# An antibody Fv against an anti-sigma-factor antagonist

A lone tryptophan, with isoleucines and glutamates close by in sequence, sits in a helical region of the target, an anti-sigma-factor antagonist from Thermincola potens. The binder is an antibody Fv, numbered sequentially along each chain.

Target: MCMLQINRAETGETVQISLSGDLDISSVNIFRRCTDDLCSDAREIHFDLSGLEFIDSTGVGALAEMVDLLEGKGYKVKFTNITDDIYEILEIIGLPQWLGEEKFYRQNE

Starting Fv: VH: QVQLVQSGAEVKKPGSSVKVSCKASGGTLEFPTISWVRQAPGQGLEWMGGILPVFGLTNYAQKFQGRVTITADESTSTAYMELSSLRSEDTAVYYCARYEVDLDGNRKEYWGRGTLVTVSS VL: DIQMTQSPSTLSASVGDRVTITCRASEGIDDLLAWYQQKPGKAPKLLIYKASTLYSGVPSRFSGSRSGTEFTLTISSLQPDDFATYYCQQYKKKPWTFGGGTKVEIK

Co-folded model of the target and the binder:
Amino acid sequence: MCMLQINRAETGETVQISLSGDLDISSVNIFRRCTDDLCSDAREIHFDLSGLEFIDSTGVGALAEMVDLLEGKGYKVKFTNITDDIYEILEIIGLPQWLGEEKFYRQNE
Amino acid sequence: QVQLVQSGAEVKKPGSSVKVSCKASGGTLEFPTISWVRQAPGQGLEWMGGILPVFGLTNYAQKFQGRVTITADESTSTAYMELSSLRSEDTAVYYCARYEVDLDGNRKEYWGRGTLVTVSS
Amino acid sequence: DIQMTQSPSTLSASVGDRVTITCRASEGIDDLLAWYQQKPGKAPKLLIYKASTLYSGVPSRFSGSRSGTEFTLTISSLQPDDFATYYCQQYKKKPWTFGGGTKVEIK
């Protein structure tokens, strides 16, 4: 079991948030706080999922909630470097179709 | 195979509400996205909104925001669309559609036969 | 909202003709476009998704292509069963929007 780790970096108007480990019921609260105290200059939030090893349905729900929250505040949101295994889970649940496929970028994109 | 069975035709007065049901039958169901699309007589197709039932998340086209409510009951495998404050312009056939992706990555799409809602005084 | 401009609105053709229908998106939608066939009193039926991927069970005479924001549905040799109305739909960004439709009629 891999504890969720979150690294945040700001470059210009873009905040990059890198996730590694497991995003599930045991770690979603860590994820929910990852955008606390965003700078007023930020306009885009990019979630790098290259290090994400596992996600359950609670984790997928948290991704959906985060997009709603951030877009409600006027941010543009993307999920990047999504591995094939993670993308398959997201696709079966219907998340890219639900939120907009333009927000989801697989590792070869 | 999944089949989507919609409730029967309805005749409504202006200002009232209608609630159309869409029941999935056959096969094992996960709850992928369910959309509602309408078509006025002689007109094209118009997406109204949808639901991701596993999380209870809804999204509505701005045109219908405030008048449409889409819900799902997982125990009965039934989605509902309620449209309030009906006008004559709401006379249309209302379709439910279900979208999913199978384990091989192939798109699967199912449509109900439609429900005619007529709004007249 | 992304607008889909479909043309022509009506097309007369004979069995055996090659038929082409076009849709233009008001902004980039990548390949996230579907084509539907609809007959009177029936629900739409998916023909093509991802601009060019044939849906399961759809005859190979149907094909789709993309050039930038312009998309084309082609029926290589029209059959009696193909007289219907055809719609494009973008599904990149909500609200998902349809083209105005193309009615294919017997000449």

Nothing here is measured: structures are predicted, and every effect on binding is a judgement computed from the modelled interface. Each round is compared with the parent sequence, the best design so far. The starting Fv has no reliable predicted placement on the target.

## The heavy-chain loops and their surroundings

Round 1 makes the heavy-chain change I51N in CDR-H2, and it ranks worse. Neither version docks convincingly, so contacts cannot explain the difference.

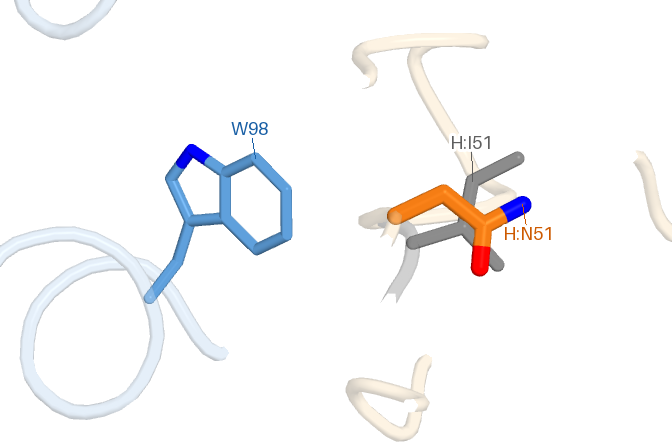
Heavy-chain I51N is shown with target W98, with the old side chain gray, the new one orange and target residues blue. Each close-up shows one of several predicted models, with close polar atoms joined by dashes; the text follows the consensus of the predictions, so the two can differ.

Round 2 combines heavy-chain L52F and Y99L, and the pair is expected to enhance affinity. A defined pose emerges: in CDR-H2, F52 rests against target I93 and W98, while L99 in CDR-H3 grazes target Q97. An aromatic ring plausibly suits that hydrophobic patch, but neither change is tested alone. Both enter the parent sequence.

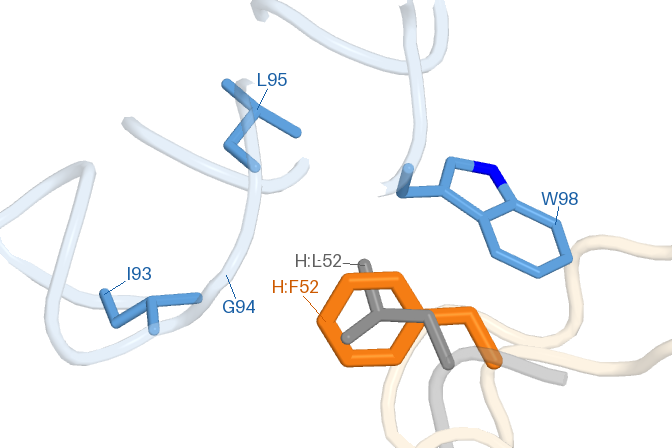
Heavy-chain L52F is shown with target I93, G94, L95 and W98.

In round 3, heavy-chain L57F leaves the ranking about level. The CDR-H2 leucine already meets target A64 and W98, and the ring extends this to G61 and E65. The wider contact brings no predicted advantage, so leucine stays.

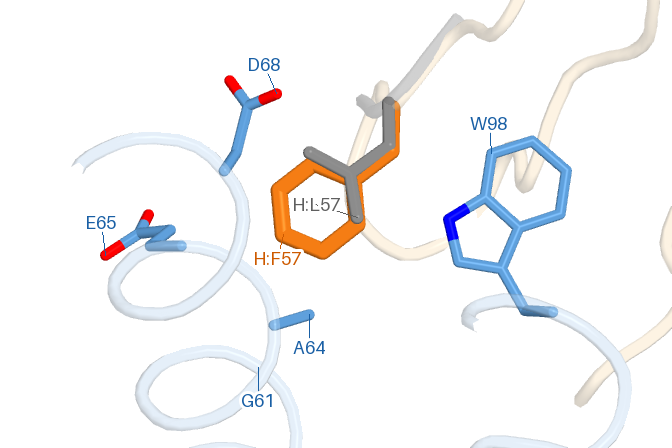
Heavy-chain L57F is shown with target G61, A64, E65, D68 and W98.

Heavy-chain F31W, in round 4, is predicted to bind worse. The CDR-H1 phenylalanine lies against target S57 and I93, whereas the tryptophan variant has no dependable pose. The larger ring may not fit there.

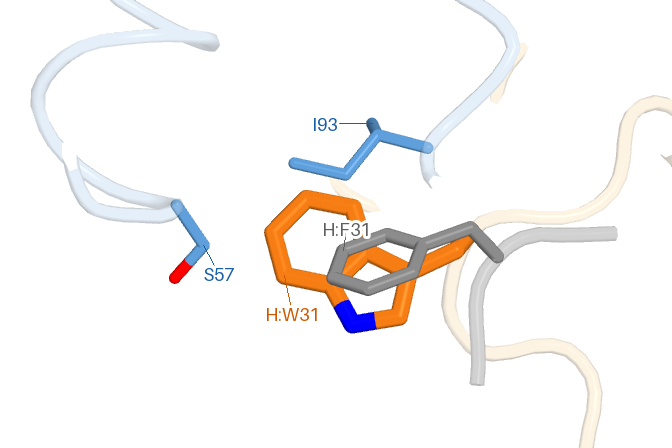
Heavy-chain F31W is overlaid on the parent pose, with target S57 and I93.

Round 5 pairs heavy-chain D102Y with light-chain K50Y, and the predicted effect is negative. Neither original residue, in CDR-H3 and CDR-L2 respectively, holds a consistent target contact, yet the pose becomes uncertain. Either change could be responsible.

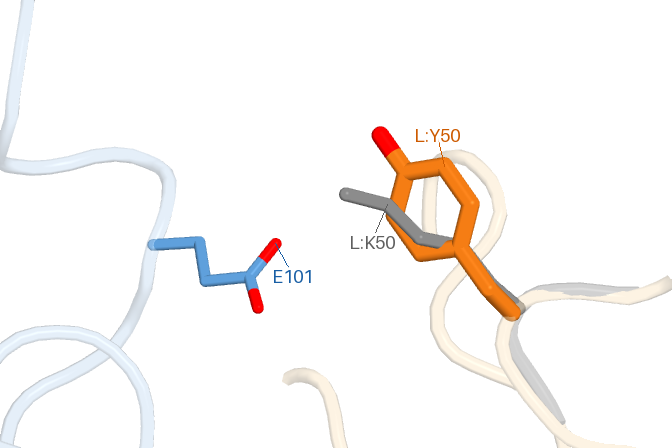
Light-chain K50Y is overlaid on the parent pose, with target E101.

Round 6 brings heavy-chain I51Y and T58W together, with no real movement in rank. Both CDR-H2 positions only brush target W98, before and after, so the extra bulk seems to find little to engage. Light-chain K93 gains contact with target E102, but the pair is not kept.

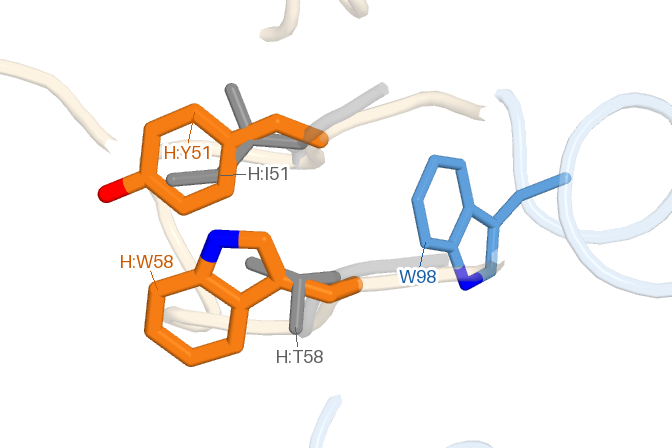
Heavy-chain I51Y and T58W are shown with target W98.

With heavy-chain F31H, round 7 ranks lower. Histidine fails to maintain the contacts with target S57 and I93. Taken with the tryptophan result, this suggests that the spot prefers both the size and the nonpolar character of phenylalanine.

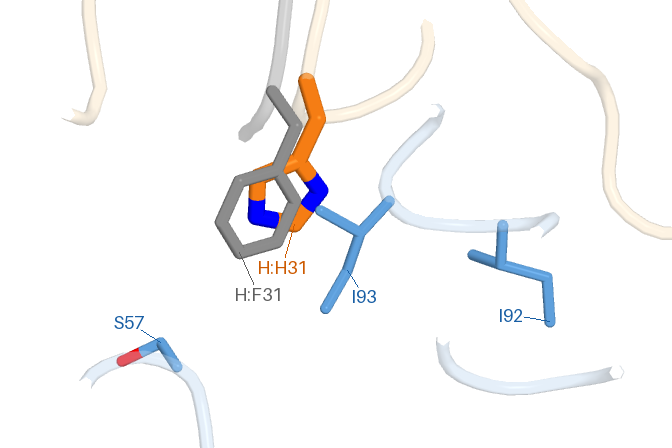
Heavy-chain F31H is shown with target S57, I92 and I93.

Round 8 tries heavy-chain L103I in CDR-H3, which is expected to reduce affinity. Leucine skims target I92; isoleucine skims target F54 instead, in a shifted pose. Heavy-chain F31 now meets target T58, heavy-chain F55 meets target A64, and light-chain K50 meets target E88, without making up the difference.

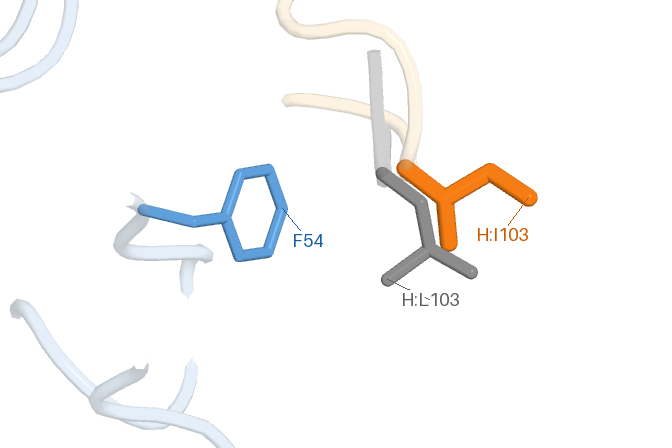
Heavy-chain L103I is shown with target F54, with the parent overlaid on the new pose.

## The glutamate edge and the hydrophobic patch

Light-chain K92N, in round 9, ranks on a par with the parent sequence. The CDR-L3 lysine leans on target E102, while asparagine makes glancing contact with G100, E101 and E102 as the pose moves. A positive charge appears dispensable here despite the acidic neighbours. The change is not adopted.

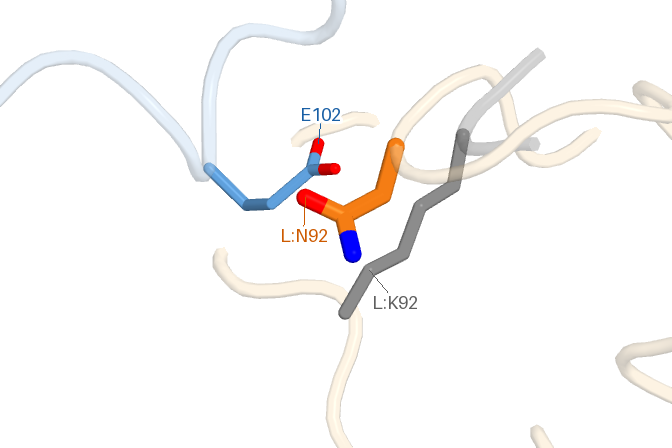
Light-chain K92N is shown with target E102.

For heavy-chain F52K in round 10, the predicted effect is neutral. Lysine keeps the contact with target W98, adds G94, and trades packing against I93 for a hydrogen bond to its backbone. In the shifted pose, heavy-chain F31 picks up target I92 as heavy-chain V101 loses it, and heavy-chain F55 reaches target A64 and L95. These exchanges may cancel out, so a ring is not the only option, though F52 stays.

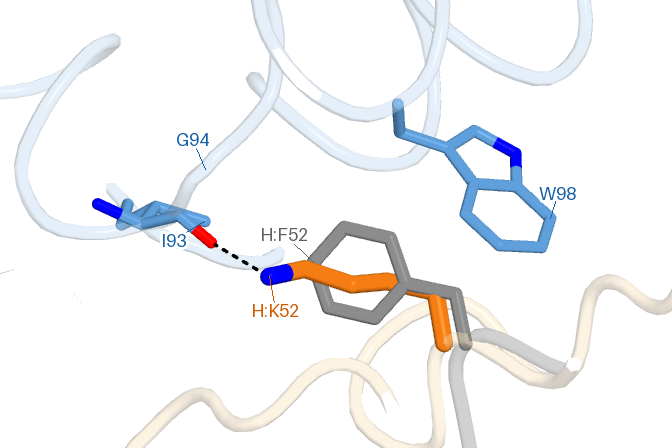
Heavy-chain F52K is shown with target I93, G94 and W98.

Round 11 introduces heavy-chain R107T and ranks worse. The arginine has no persistent target contact, yet with threonine the placement becomes unreliable. An indirect role in shaping CDR-H3 is possible, but the contacts do not show it.

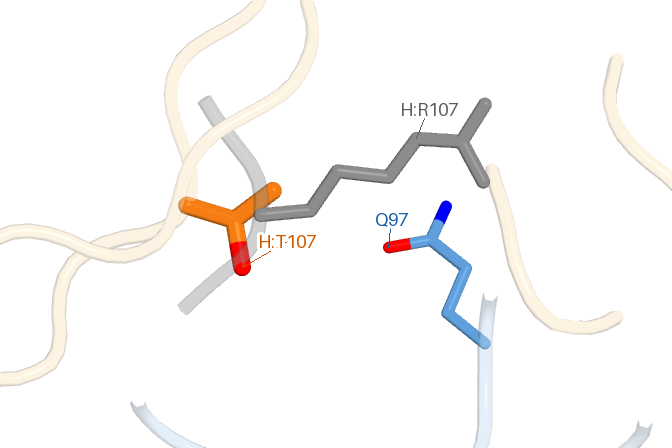
Heavy-chain R107T is overlaid on the parent pose, with target Q97.

Heavy-chain L103V is predicted to bind worse in round 12. Leucine's faint contact with target I92 gives way to an unresolved pose. Valine and isoleucine both branch next to the backbone, which may disfavor the loop shape that leucine allows.

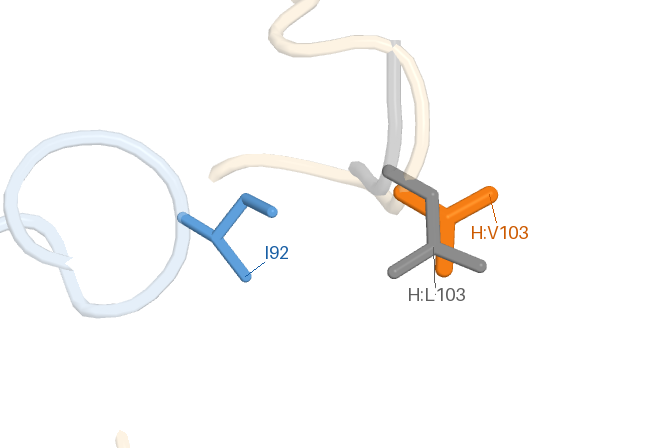
Heavy-chain L103V is overlaid on the parent pose, with target I92.

Round 13 couples heavy-chain N59V with light-chain L32H, and the rank is essentially unchanged. In CDR-H2, valine sits more fully against target W98 than asparagine does. In CDR-L1, histidine keeps leucine's contact with target E101 and adds a hydrogen bond to it. Their separate effects are unknown, and neither is retained.

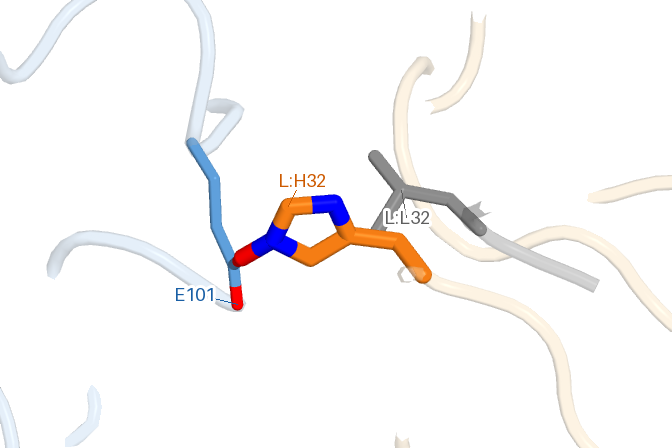
Light-chain L32H is shown with target E101.

In round 14, heavy-chain F55H is expected to reduce affinity. The CDR-H2 phenylalanine covers target V60, G61 and I93, whereas histidine lies against E65. Heavy-chain T33 also loses its contact with target W98, and light-chain K94 loses its hydrogen bond to that residue's backbone. A polar ring seems a poor substitute on this nonpolar surface.

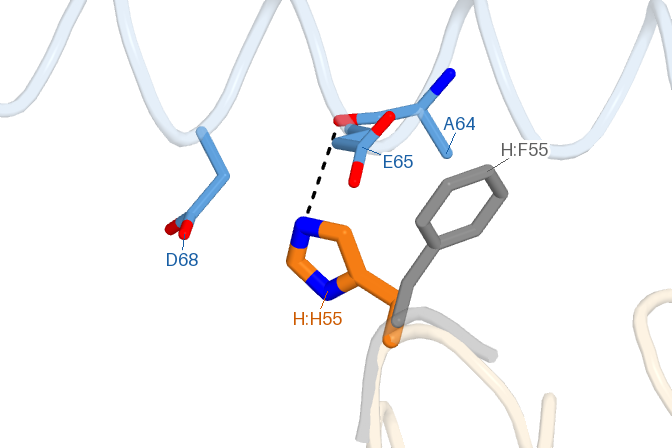
Heavy-chain F55H is shown with target A64, E65 and D68, with the parent overlaid on the new pose.

Round 15 tests heavy-chain I51E, which ranks lower. Both side chains make only marginal contact with target W98, so the interface offers little explanation. Asparagine also ranks worse here and tyrosine is tolerated in a paired change, so the position may need hydrophobic bulk to support CDR-H2.

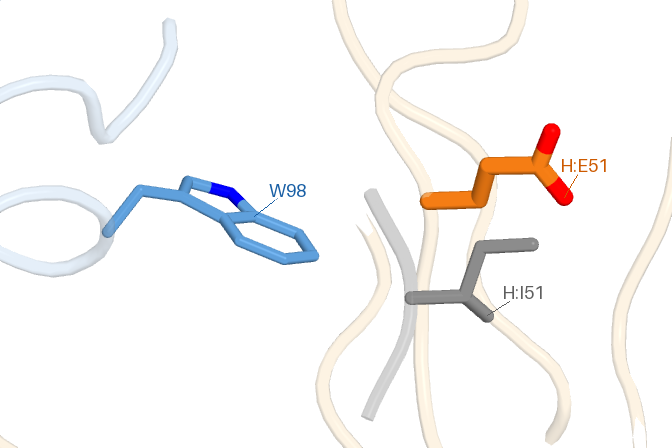
Heavy-chain I51E is shown with target W98.

## CDR-L3, CDR-H3 and CDR-L1

Round 16 makes the light-chain change K92Y and is predicted to bind far better. Where lysine meets only target E102, tyrosine lies against E101 and E102, and its backbone hydrogen-bonds to theirs. Light-chain K93 gains contact with target E102, and light-chain W96 with target G100. Since asparagine brings no gain, losing the charge is probably not enough; the broad ring may seat the loop so that the backbones can pair. Y92 joins the parent sequence.

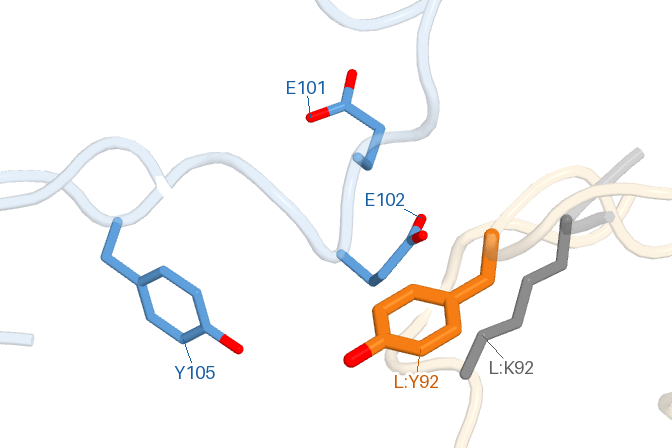
Light-chain K92Y is shown with target E101, E102 and Y105.

Heavy-chain G105S, in round 17, makes no appreciable difference to the ranking. The CDR-H3 glycine has no lasting target contact, and serine forms a hydrogen bond to target E91. If exposed, such a bond may merely replace one to water. Glycine stays.

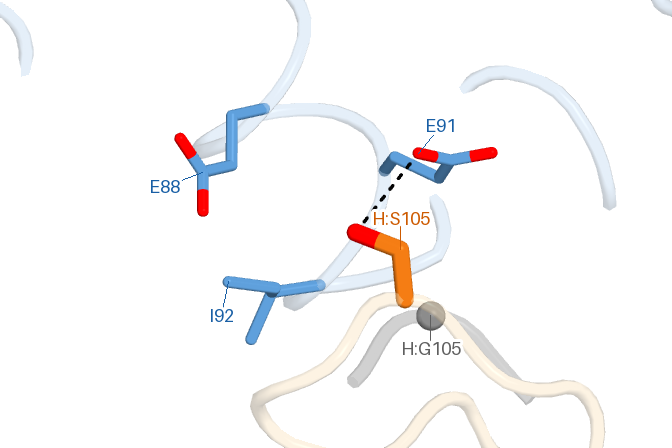
Heavy-chain G105S is shown with target E88, E91 and I92.

Round 18 applies light-chain L32Y, and the predicted effect is strongly positive. Leucine and tyrosine both contact target E101, so the contacts alone do not explain so large a gain. A broader ring may cover the glutamate's side chain better. Histidine gives no net gain here, though it is tested with another change and on an earlier parent. Y32 is kept.

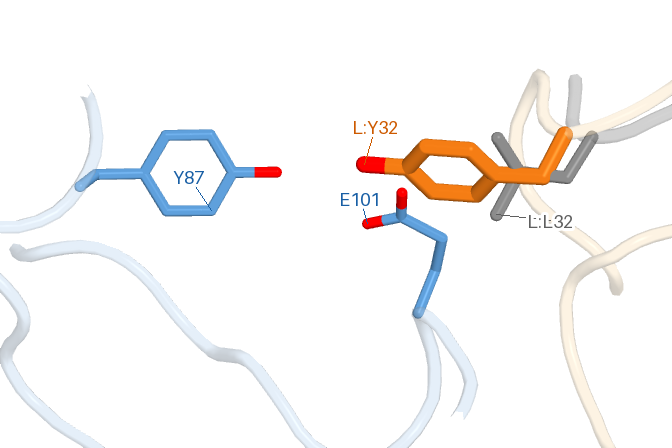
Light-chain L32Y is shown with target Y87 and E101.

## What this target wants from a binder

The best design carries heavy-chain L52F and Y99L and light-chain K92Y and L32Y. It ranks far higher than the start, with a confidently predicted interface.

Final Fv: VH: QVQLVQSGAEVKKPGSSVKVSCKASGGTLEFPTISWVRQAPGQGLEWMGGIFPVFGLTNYAQKFQGRVTITADESTSTAYMELSSLRSEDTAVYYCARLEVDLDGNRKEYWGRGTLVTVSS VL: DIQMTQSPSTLSASVGDRVTITCRASEGIDDYLAWYQQKPGKAPKLLIYKASTLYSGVPSRFSGSRSGTEFTLTISSLQPDDFATYYCQQYYKKPWTFGGGTKVEIK

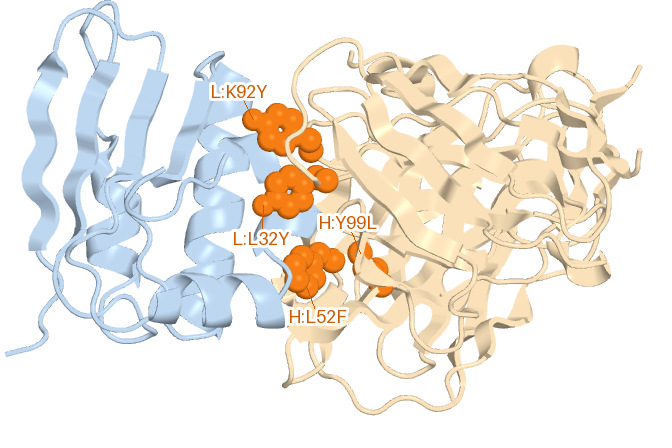
The final complex is shown with the target pale blue, the binder pale orange and the side chains that differ from the start as orange spheres.

The predictions favor a largely hydrophobic heavy-chain surface around target I93 and W98. Heavy-chain F31 and F55 both meet target S57 and I93, with F55 also covering V60 and G61, and both positions prefer phenylalanine to the alternatives tried. Heavy-chain T33, F52, L57 and N59 surround target W98, and N59 hydrogen-bonds to its backbone. This group has some latitude, accepting lysine at 52 or phenylalanine at 57. In CDR-H3, L99 rests on target Q97, and V101 on target E91 and I92.

At target E101 and E102, the predictions favor tyrosines at light-chain 32 and 92, with backbone pairing at 92, and each brings a large computed gain on its own. Light-chain K93 and W96 extend this edge over target E102 and G100. Light-chain K94 remains near the like-charged target K103, a possible liability that is untested.

The predictions disfavor histidine at heavy-chain 31 or 55, tryptophan at 31, asparagine or glutamate at 51, and isoleucine or valine at 103. They also disfavor heavy-chain R107T and the pairing of heavy-chain D102Y with light-chain K50Y, so residues with no steady target contact are not automatically free to change. An extra contact or side-chain hydrogen bond does not by itself raise predicted affinity.